# Mutating a nanobody against the response regulator DivK

The nanobody covers a largely hydrophobic surface of DivK, a two-component cell cycle response regulator from Pseudomonadota. Helical leucines and a phenylalanine form much of this surface, with polar and charged residues along one edge.

Target: MRKILVIEDNESNMKLASFLLENAGYLVLKATDAELGIELAIKEQPDLILMDVQLPGVDGLQATRVLKENPLTKQIHIIAMTALVMAGDREKIMDAGCNG

Starting nanobody: QVQLQESGGGLVQPGGSLRLSCAASGRTLSDWFMSWFRQAPGKEREFVAVALPNGGKTFYADSVQGRFTVSRDDAKNTVYLQMNSLKPEDTAVYYCAIFRLIGVIIDGLYWGQGTQVTVSA

Predicted starting complex, target first:
């Protein structure tokens, strides 16, 4: 089963993202902040990371940089997420990576 | 061209009720998810409620569970949000969002322009 790490600080948006992904058959790992997100990425080796573009301040940018610089996680694709970031244009989402 | 027309926002006292409507025109959206989001000043836009297509379930953010009810009328291409027991914390611009999933991919998405809900004494 593919694992997706969702990094999202808003509880309501996390609930929606988890619902949609679990309904599609994914195992969802949840991180409510950048530090927990980095920890889970290293420990659990998800197949994909959804990074909330609305994370406060520089936390999302810093987390993206840390993940891309770490040999254990740099291969993991990071996709920028809004509440419906996967909407509309899957090729652009898949190609863009994290918009940190 | 698809247009979403939202209505029903306004000023209301705490404990009051409002009913939002979002009517879609231009195409049939009966097999799409119909949902509501909101955005308070200085905050990120957040999920409120969704009605799944084809007589499917409704799903709510914890902050509104038991107070808000989402419903849809597929014949009218319309989604509704009944908001009861309103609190000052519910003050926000409310947006309808109608989207289609193919697997995990959102294959289409329409947003309304938003309607203001203000809850204050």
């Amino acid at each position: 089963m593919r694992k997706i790490l969702v990094i999202e600080d808003n509880e309501s948006n996390m609930k929606l993202a988890s619902f949609l992904l679990e309904n599609a058959g994914y195992l969802v790992l949840k991180a409510t902040d950048a530090e927990l997100g980095i920890e889970l990425a290293i420990k659990e080796q998800p197949d994909l990371i959804l990074m909330d573009v609305q994370l406060p301040g520089v936390d999302g940018l810093q987390a993206t940089r840390v993940l891309k610089e770490n040999p254990l996680t740099k291969q993991i694709h990071i996709i920028a997420m809004t509440a419906l970031v996967m909407a509309g244009d899957r090729e652009k989402i898949m190609d863009a990576g994290c918009n940190g | 061209q698809v247009q979403l027309q939202e209505s029903g926002g306004g000023l209301v006292q705490p404990g009051g009720s409002l009913r939002l409507s979002c009517a879609a025109s231009g195409r049939t959206l009966s097999d799409w998810f119909m949902s509501w989001f909101r955005q308070a000043p200085g905050k990120e836009r957040e999920f409120v409620a969704v009605a799944l297509p084809n007589g499917g379930k409704t799903f709510y953010a914890d902050s509104v569970q038991g107070r808000f009810t989402v419903s849809r009328d597929d014949a009218k291409n319309t989604v509704y949000l009944q908001m009861n027991s309103l609190k000052p914390e519910d003050t926000a611009v409310y947006y309808c969002a109608i989207f289609r999933l193919i697997g995990v991919i959102i294959d289409g998405l329409y947003w309304g322009q938003g309607t203001q809900v203000t809850v204050s004494a």

Numbering is sequential along each chain and follows no antibody scheme. Initially, the binder's framework meets the target from Asn10 to Leu16, CDR2 covers its Lys15 and Phe19, and CDR3 reaches its Leu21, Tyr26, Leu84 and Arg90. All structures and binding effects described here come from computation, not measurement. Each candidate carries mutations in the binder and is compared with the incumbent, the best design so far.

## L101M and V104P

With L101M and V104P in CDR3, predicted affinity increases. Met101 rests against the target's Leu20, which leucine only grazed. Pro104 keeps valine's contact with the target's Tyr26 and exchanges Leu21 for the strand residues Ile4 and Leu48. Either closer hydrophobic fit could be responsible, and both mutations are carried forward.

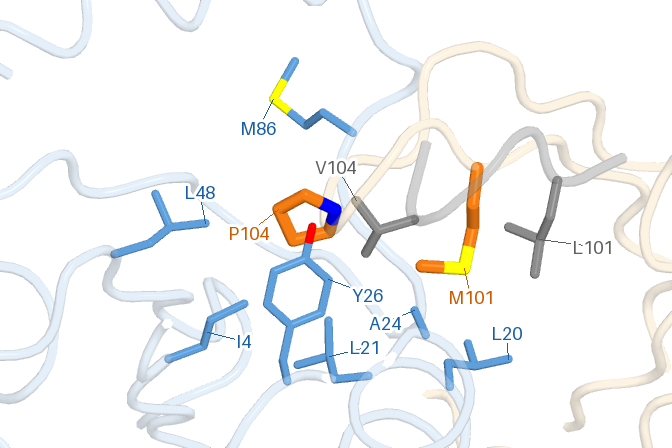
V104P and L101M near target Ile4, Leu20, Tyr26 and Leu48, with old side chains gray, new ones orange and target residues blue. Only one of the repeated predictions is pictured each time, with dashes for its possible hydrogen bonds; the text counts only contacts that most of the models share.

## K57T and I105L

K57T in CDR2 and I105L in CDR3 are together expected to help. Thr57 reaches the target's Phe19, whereas lysine had no stable partner. Residue 105 moves from the target's Arg90 and Met94 to Ile79, while binder Ile106 loses touch with Val85. The credit cannot be divided, and both mutations join the incumbent.

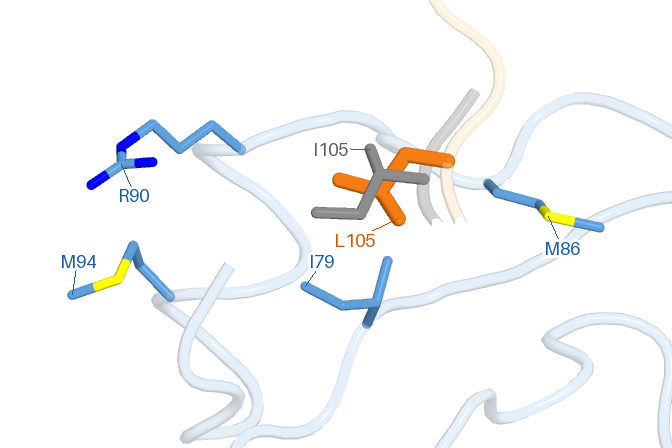
I105L with target Ile79, Arg90 and Met94.

## F99L and L109W

The CDR3 pair F99L and L109W is strongly disfavored by the calculation. Phe99 lay against the target's Leu20 and Leu84, but leucine holds neither. Trp109 retains the target's Val85 and loses Leu84, as do binder Phe37 and Ile106. A shared hydrophobic cluster appears to loosen.

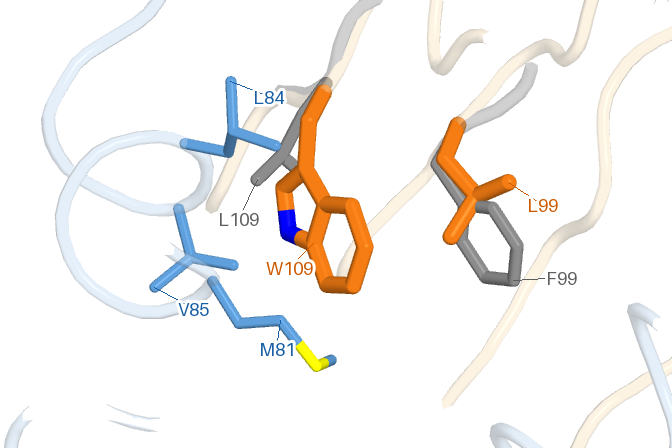
L109W and F99L near target Leu84 and Val85, with the old binder laid onto the new pose.

## M101Y and P104M

Predicted binding is greatly reduced by M101Y with P104M. Tyr101 still meets the target's Leu20, although binder Phe99 no longer does. Met104 keeps the target's Tyr26 and Leu48 but misses Ile4. The tyrosine may crowd its neighbor, or the loop may need proline's rigidity.

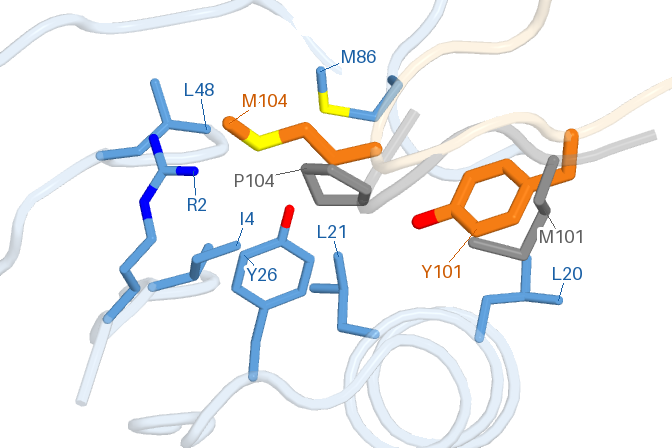
P104M and M101Y with target Ile4, Leu20, Tyr26 and Leu48.

## L109F

L109F alone is expected to hurt. Like tryptophan, phenylalanine touches the target's Val85 without Leu84. Binder Phe37 and Phe99 also separate from Leu84, and Phe37 from Ala83, suggesting that an aromatic ring here disturbs the surrounding packing.

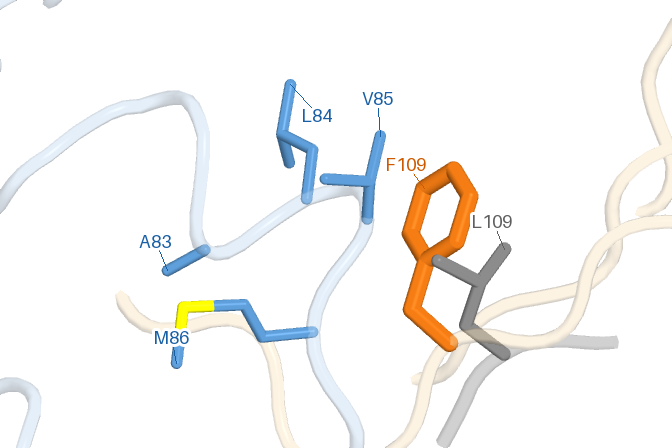
L109F beside target Ala83, Leu84 and Val85.

## V50L and P104T

Predicted affinity decreases sharply with V50L in CDR2 and P104T. Leu50 settles against the target's Phe19, which valine barely reached. Thr104 keeps the target's Tyr26 and Leu48 but trades Ile4 for Leu21. A hydroxyl may suit this nonpolar patch poorly, though Leu50 could also be at fault.

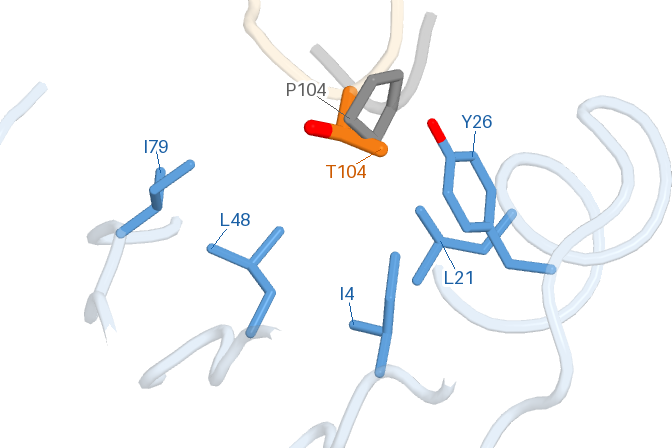
P104T among target Ile4, Leu21, Tyr26 and Leu48.

## G103S and I106E

G103S and I106E, both in CDR3, are predicted to be severely damaging. The candidate cannot be placed reliably, so its contacts are unknown. Gly103 skimmed the target's Ala24 and Tyr26, and Ile106 lay on Leu84 and Met86. Both lost glycine flexibility and a charge beside hydrophobic residues are plausible causes.

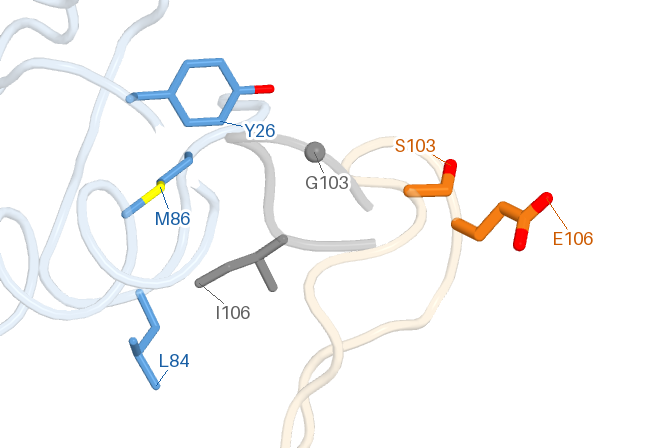
I106E and G103S near target Tyr26, Leu84 and Met86, with the variant laid onto the earlier design's pose.

## I102V and L105I

I102V and L105I leave predicted binding essentially unchanged. Neither side chain at CDR3 position 102 engages the target steadily, and Ile105 meets the target's Ile79 as leucine did. These conservative exchanges seem tolerated, but the incumbent stays.

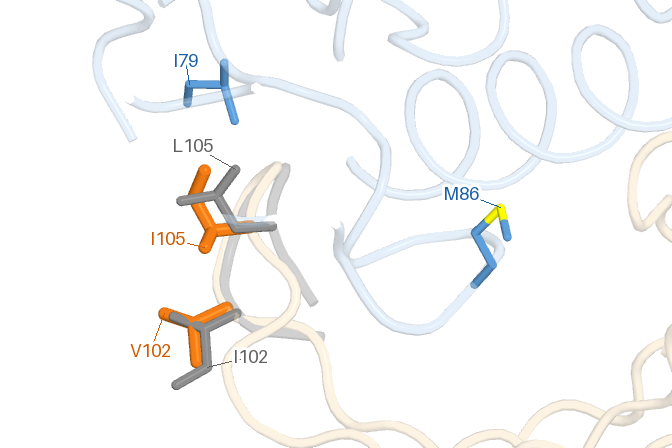
L105I and I102V with target Ile79 and Met86.

## P104D

The calculation strongly disfavors P104D. Aspartate forms a hydrogen bond to the target's Tyr26 but gives up proline's packing against Ile4, Tyr26 and Leu48. The bond probably cannot repay the cost of placing a charge in this hydrophobic patch.

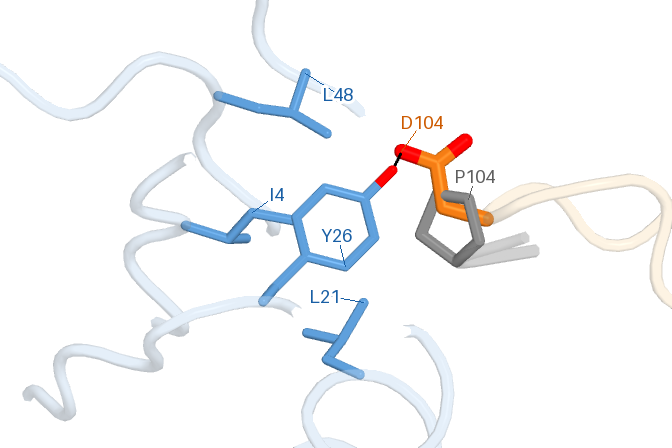
P104D with target Ile4, Tyr26 and Leu48.

## L105N

With L105N, predicted affinity decreases. Asparagine only brushes the target's Ile79, and binder Phe37 loses its contact with Ala83. The amide is close to leucine in size, so its polarity is the likelier problem.

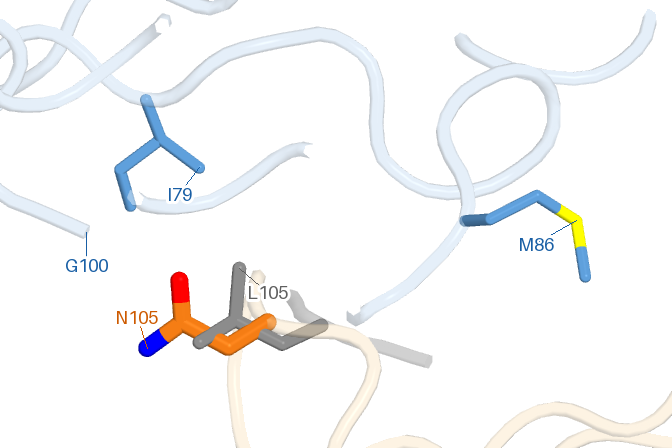
L105N near target Ile79 and Met86.

## L52I and L105M

L52I in CDR2, combined with L105M, is expected to hurt. Ile52 keeps the target's Phe19 and adds Asn23, Met105 keeps Ile79, and binder Val50 gains Phe19. These contacts do not explain the decline.

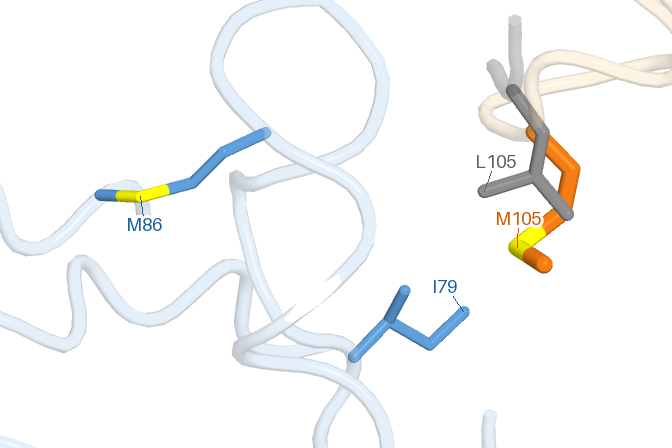
L105M near target Ile79 and Met86.

## F99I and M101F

Predicted binding is greatly reduced when F99I accompanies M101F, and no dependable binding geometry emerges. Both original residues touched the target's Leu20, and Phe99 also reached Leu84. A ring at 101 apparently cannot replace the ring at 99, and may add a penalty of its own.

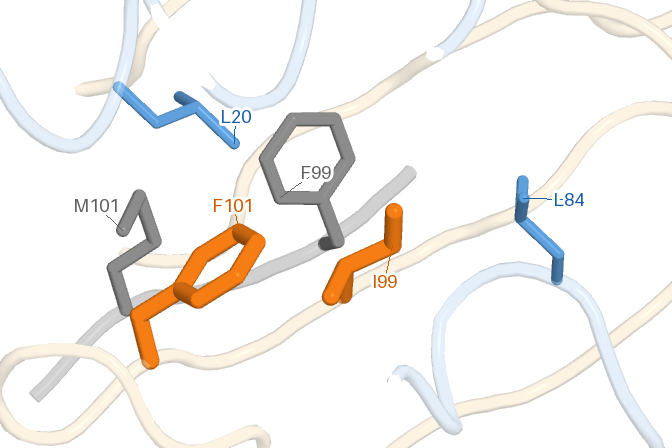
F99I and M101F with target Leu20 and Leu84.

## F33L and F99L

F33L in CDR1 together with F99L is predicted to be damaging. Leu33 preserves contact with the target's Leu20, but Leu99 again finds no lasting partner. The target's Leu84 leaves binder Phe37, Ile106 and Leu109 and meets Arg45. A new hydrogen bond from binder Trp111 to the backbone of target Ala83 seems insufficient compensation.

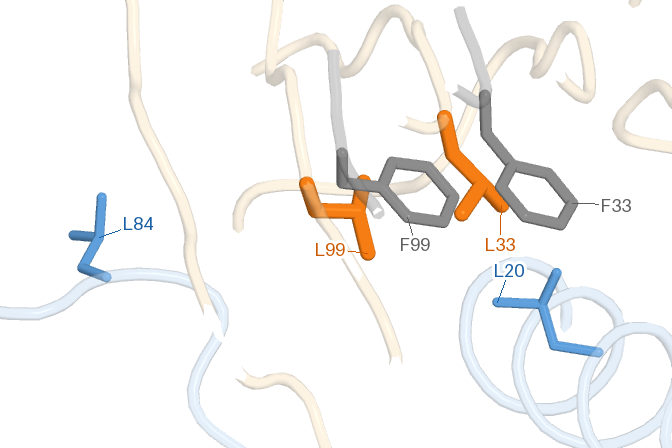
F99L and F33L with target Leu20 and Leu84.

## F99V

F99V by itself is expected to hurt badly. The contacts of Phe99 with the target's Leu20 and Leu84 give way to a complex too uncertain to interpret. This isolates position 99 and, in keeping with the leucine and isoleucine candidates, suggests that smaller aliphatic groups cannot fill the ring's place.

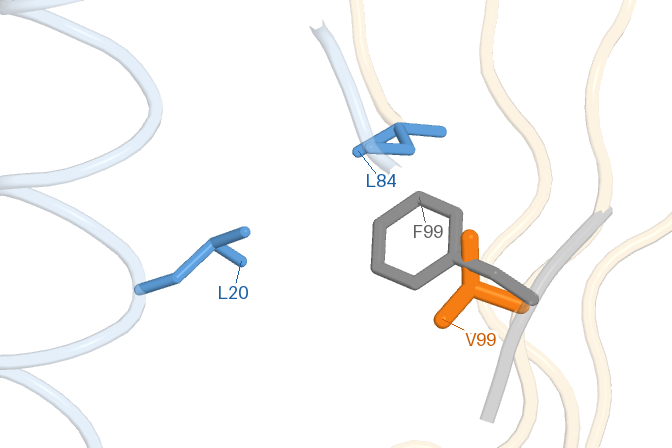
F99V near target Leu20 and Leu84, with the variant laid onto the earlier design's pose.

## F59V

Predicted affinity increases markedly with F59V in CDR2. Phenylalanine lay against the target's Lys15 and Phe19, whereas valine touches only Phe19. Binder Asp62 also stops packing against Lys15, though their salt bridge remains. Lost contacts alone do not explain the gain, but a compact nonpolar group may seat more easily against this helix. The candidate becomes the incumbent.

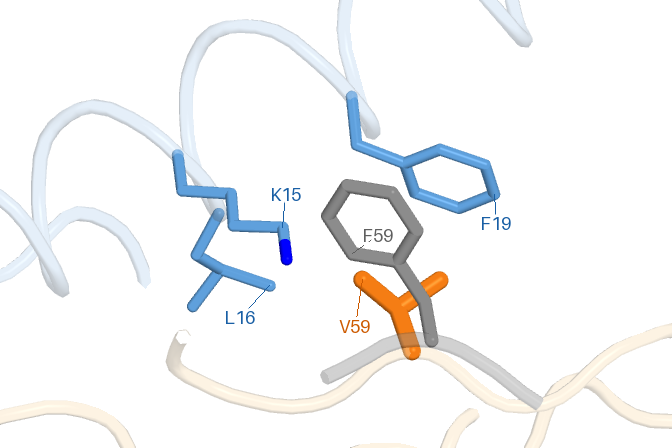
F59V beside target Lys15, Leu16 and Phe19.

## I106A and L109I

The calculation disfavors I106A with L109I. In the incumbent, Ile106 now only grazes the target's Leu84 and Met86, and alanine keeps just the faint Met86 contact. Residue 109 shifts from the target's Val85 to Leu84. Either reduced hydrophobic bulk or altered branching could account for the loss.

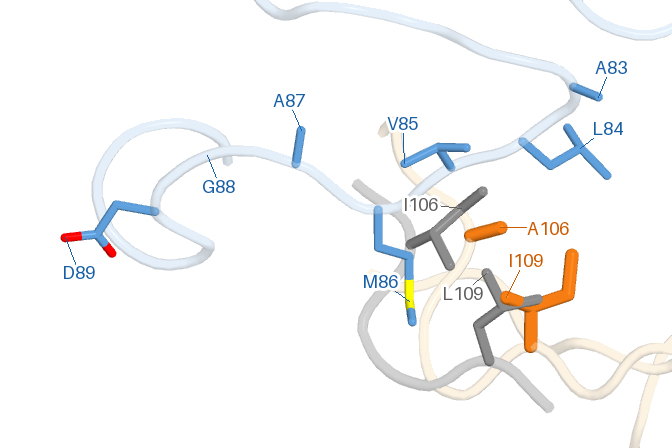
L109I and I106A near target Leu84, Val85 and Met86.

## V59D

V59D is predicted to be damaging. Aspartate keeps contact with the target's Phe19 and adds a salt bridge to Lys15, while binder Val50 gains Phe19. Stripping water from a carboxylate beside the aromatic ring may cost more than the ion pair returns.

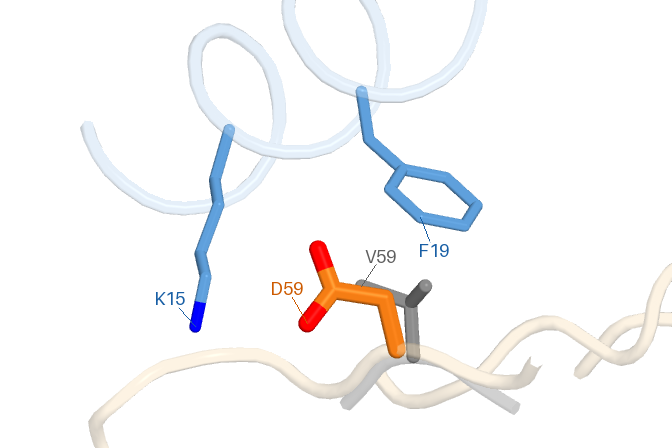
V59D with target Lys15 and Phe19.

## What the predictions favor

The best design carries K57T, F59V, L101M, V104P and I105L. Its interface is modelled with confidence, and its predicted binding is greatly improved over the start.

Final nanobody: QVQLQESGGGLVQPGGSLRLSCAASGRTLSDWFMSWFRQAPGKEREFVAVALPNGGTTVYADSVQGRFTVSRDDAKNTVYLQMNSLKPEDTAVYYCAIFRMIGPLIDGLYWGQGTQVTVSA

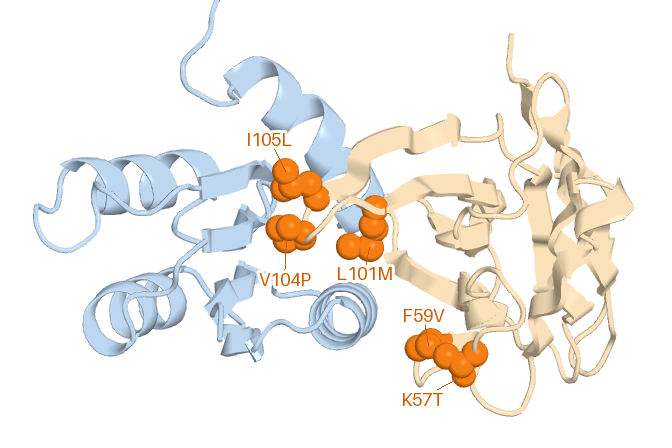
The final complex, with the target pale blue, the binder pale orange and side chains that differ from the start as orange spheres.

The predictions favor hydrophobic side chains of well-matched size. The target's Leu20 is covered by binder Phe33, Phe99 and Met101, with the clearest evidence for keeping the ring at 99. Its Phe19 is met by Leu52, Thr57 and Val59, and position 59 does best with a small nonpolar residue. Proline at 104 suits the target's Ile4, Tyr26 and Leu48, leucine or isoleucine at 105 suits its Ile79, and leucine at 109 suits its Val85.

The binder's framework supplies further contacts, which no mutation tests. Phe37 and Phe47 cover the target's Leu16, Glu44 and Glu46 hydrogen-bond to its Asn10, Arg45 and Phe47 make backbone hydrogen bonds with its Asn13, and Asp62 pairs with its Lys15.

The calculations argue against smaller aliphatic residues at 99, aromatic rings at 59 or 109, asparagine at 105, and aspartate at 59 or 104, even where it gains a salt bridge or hydrogen bond.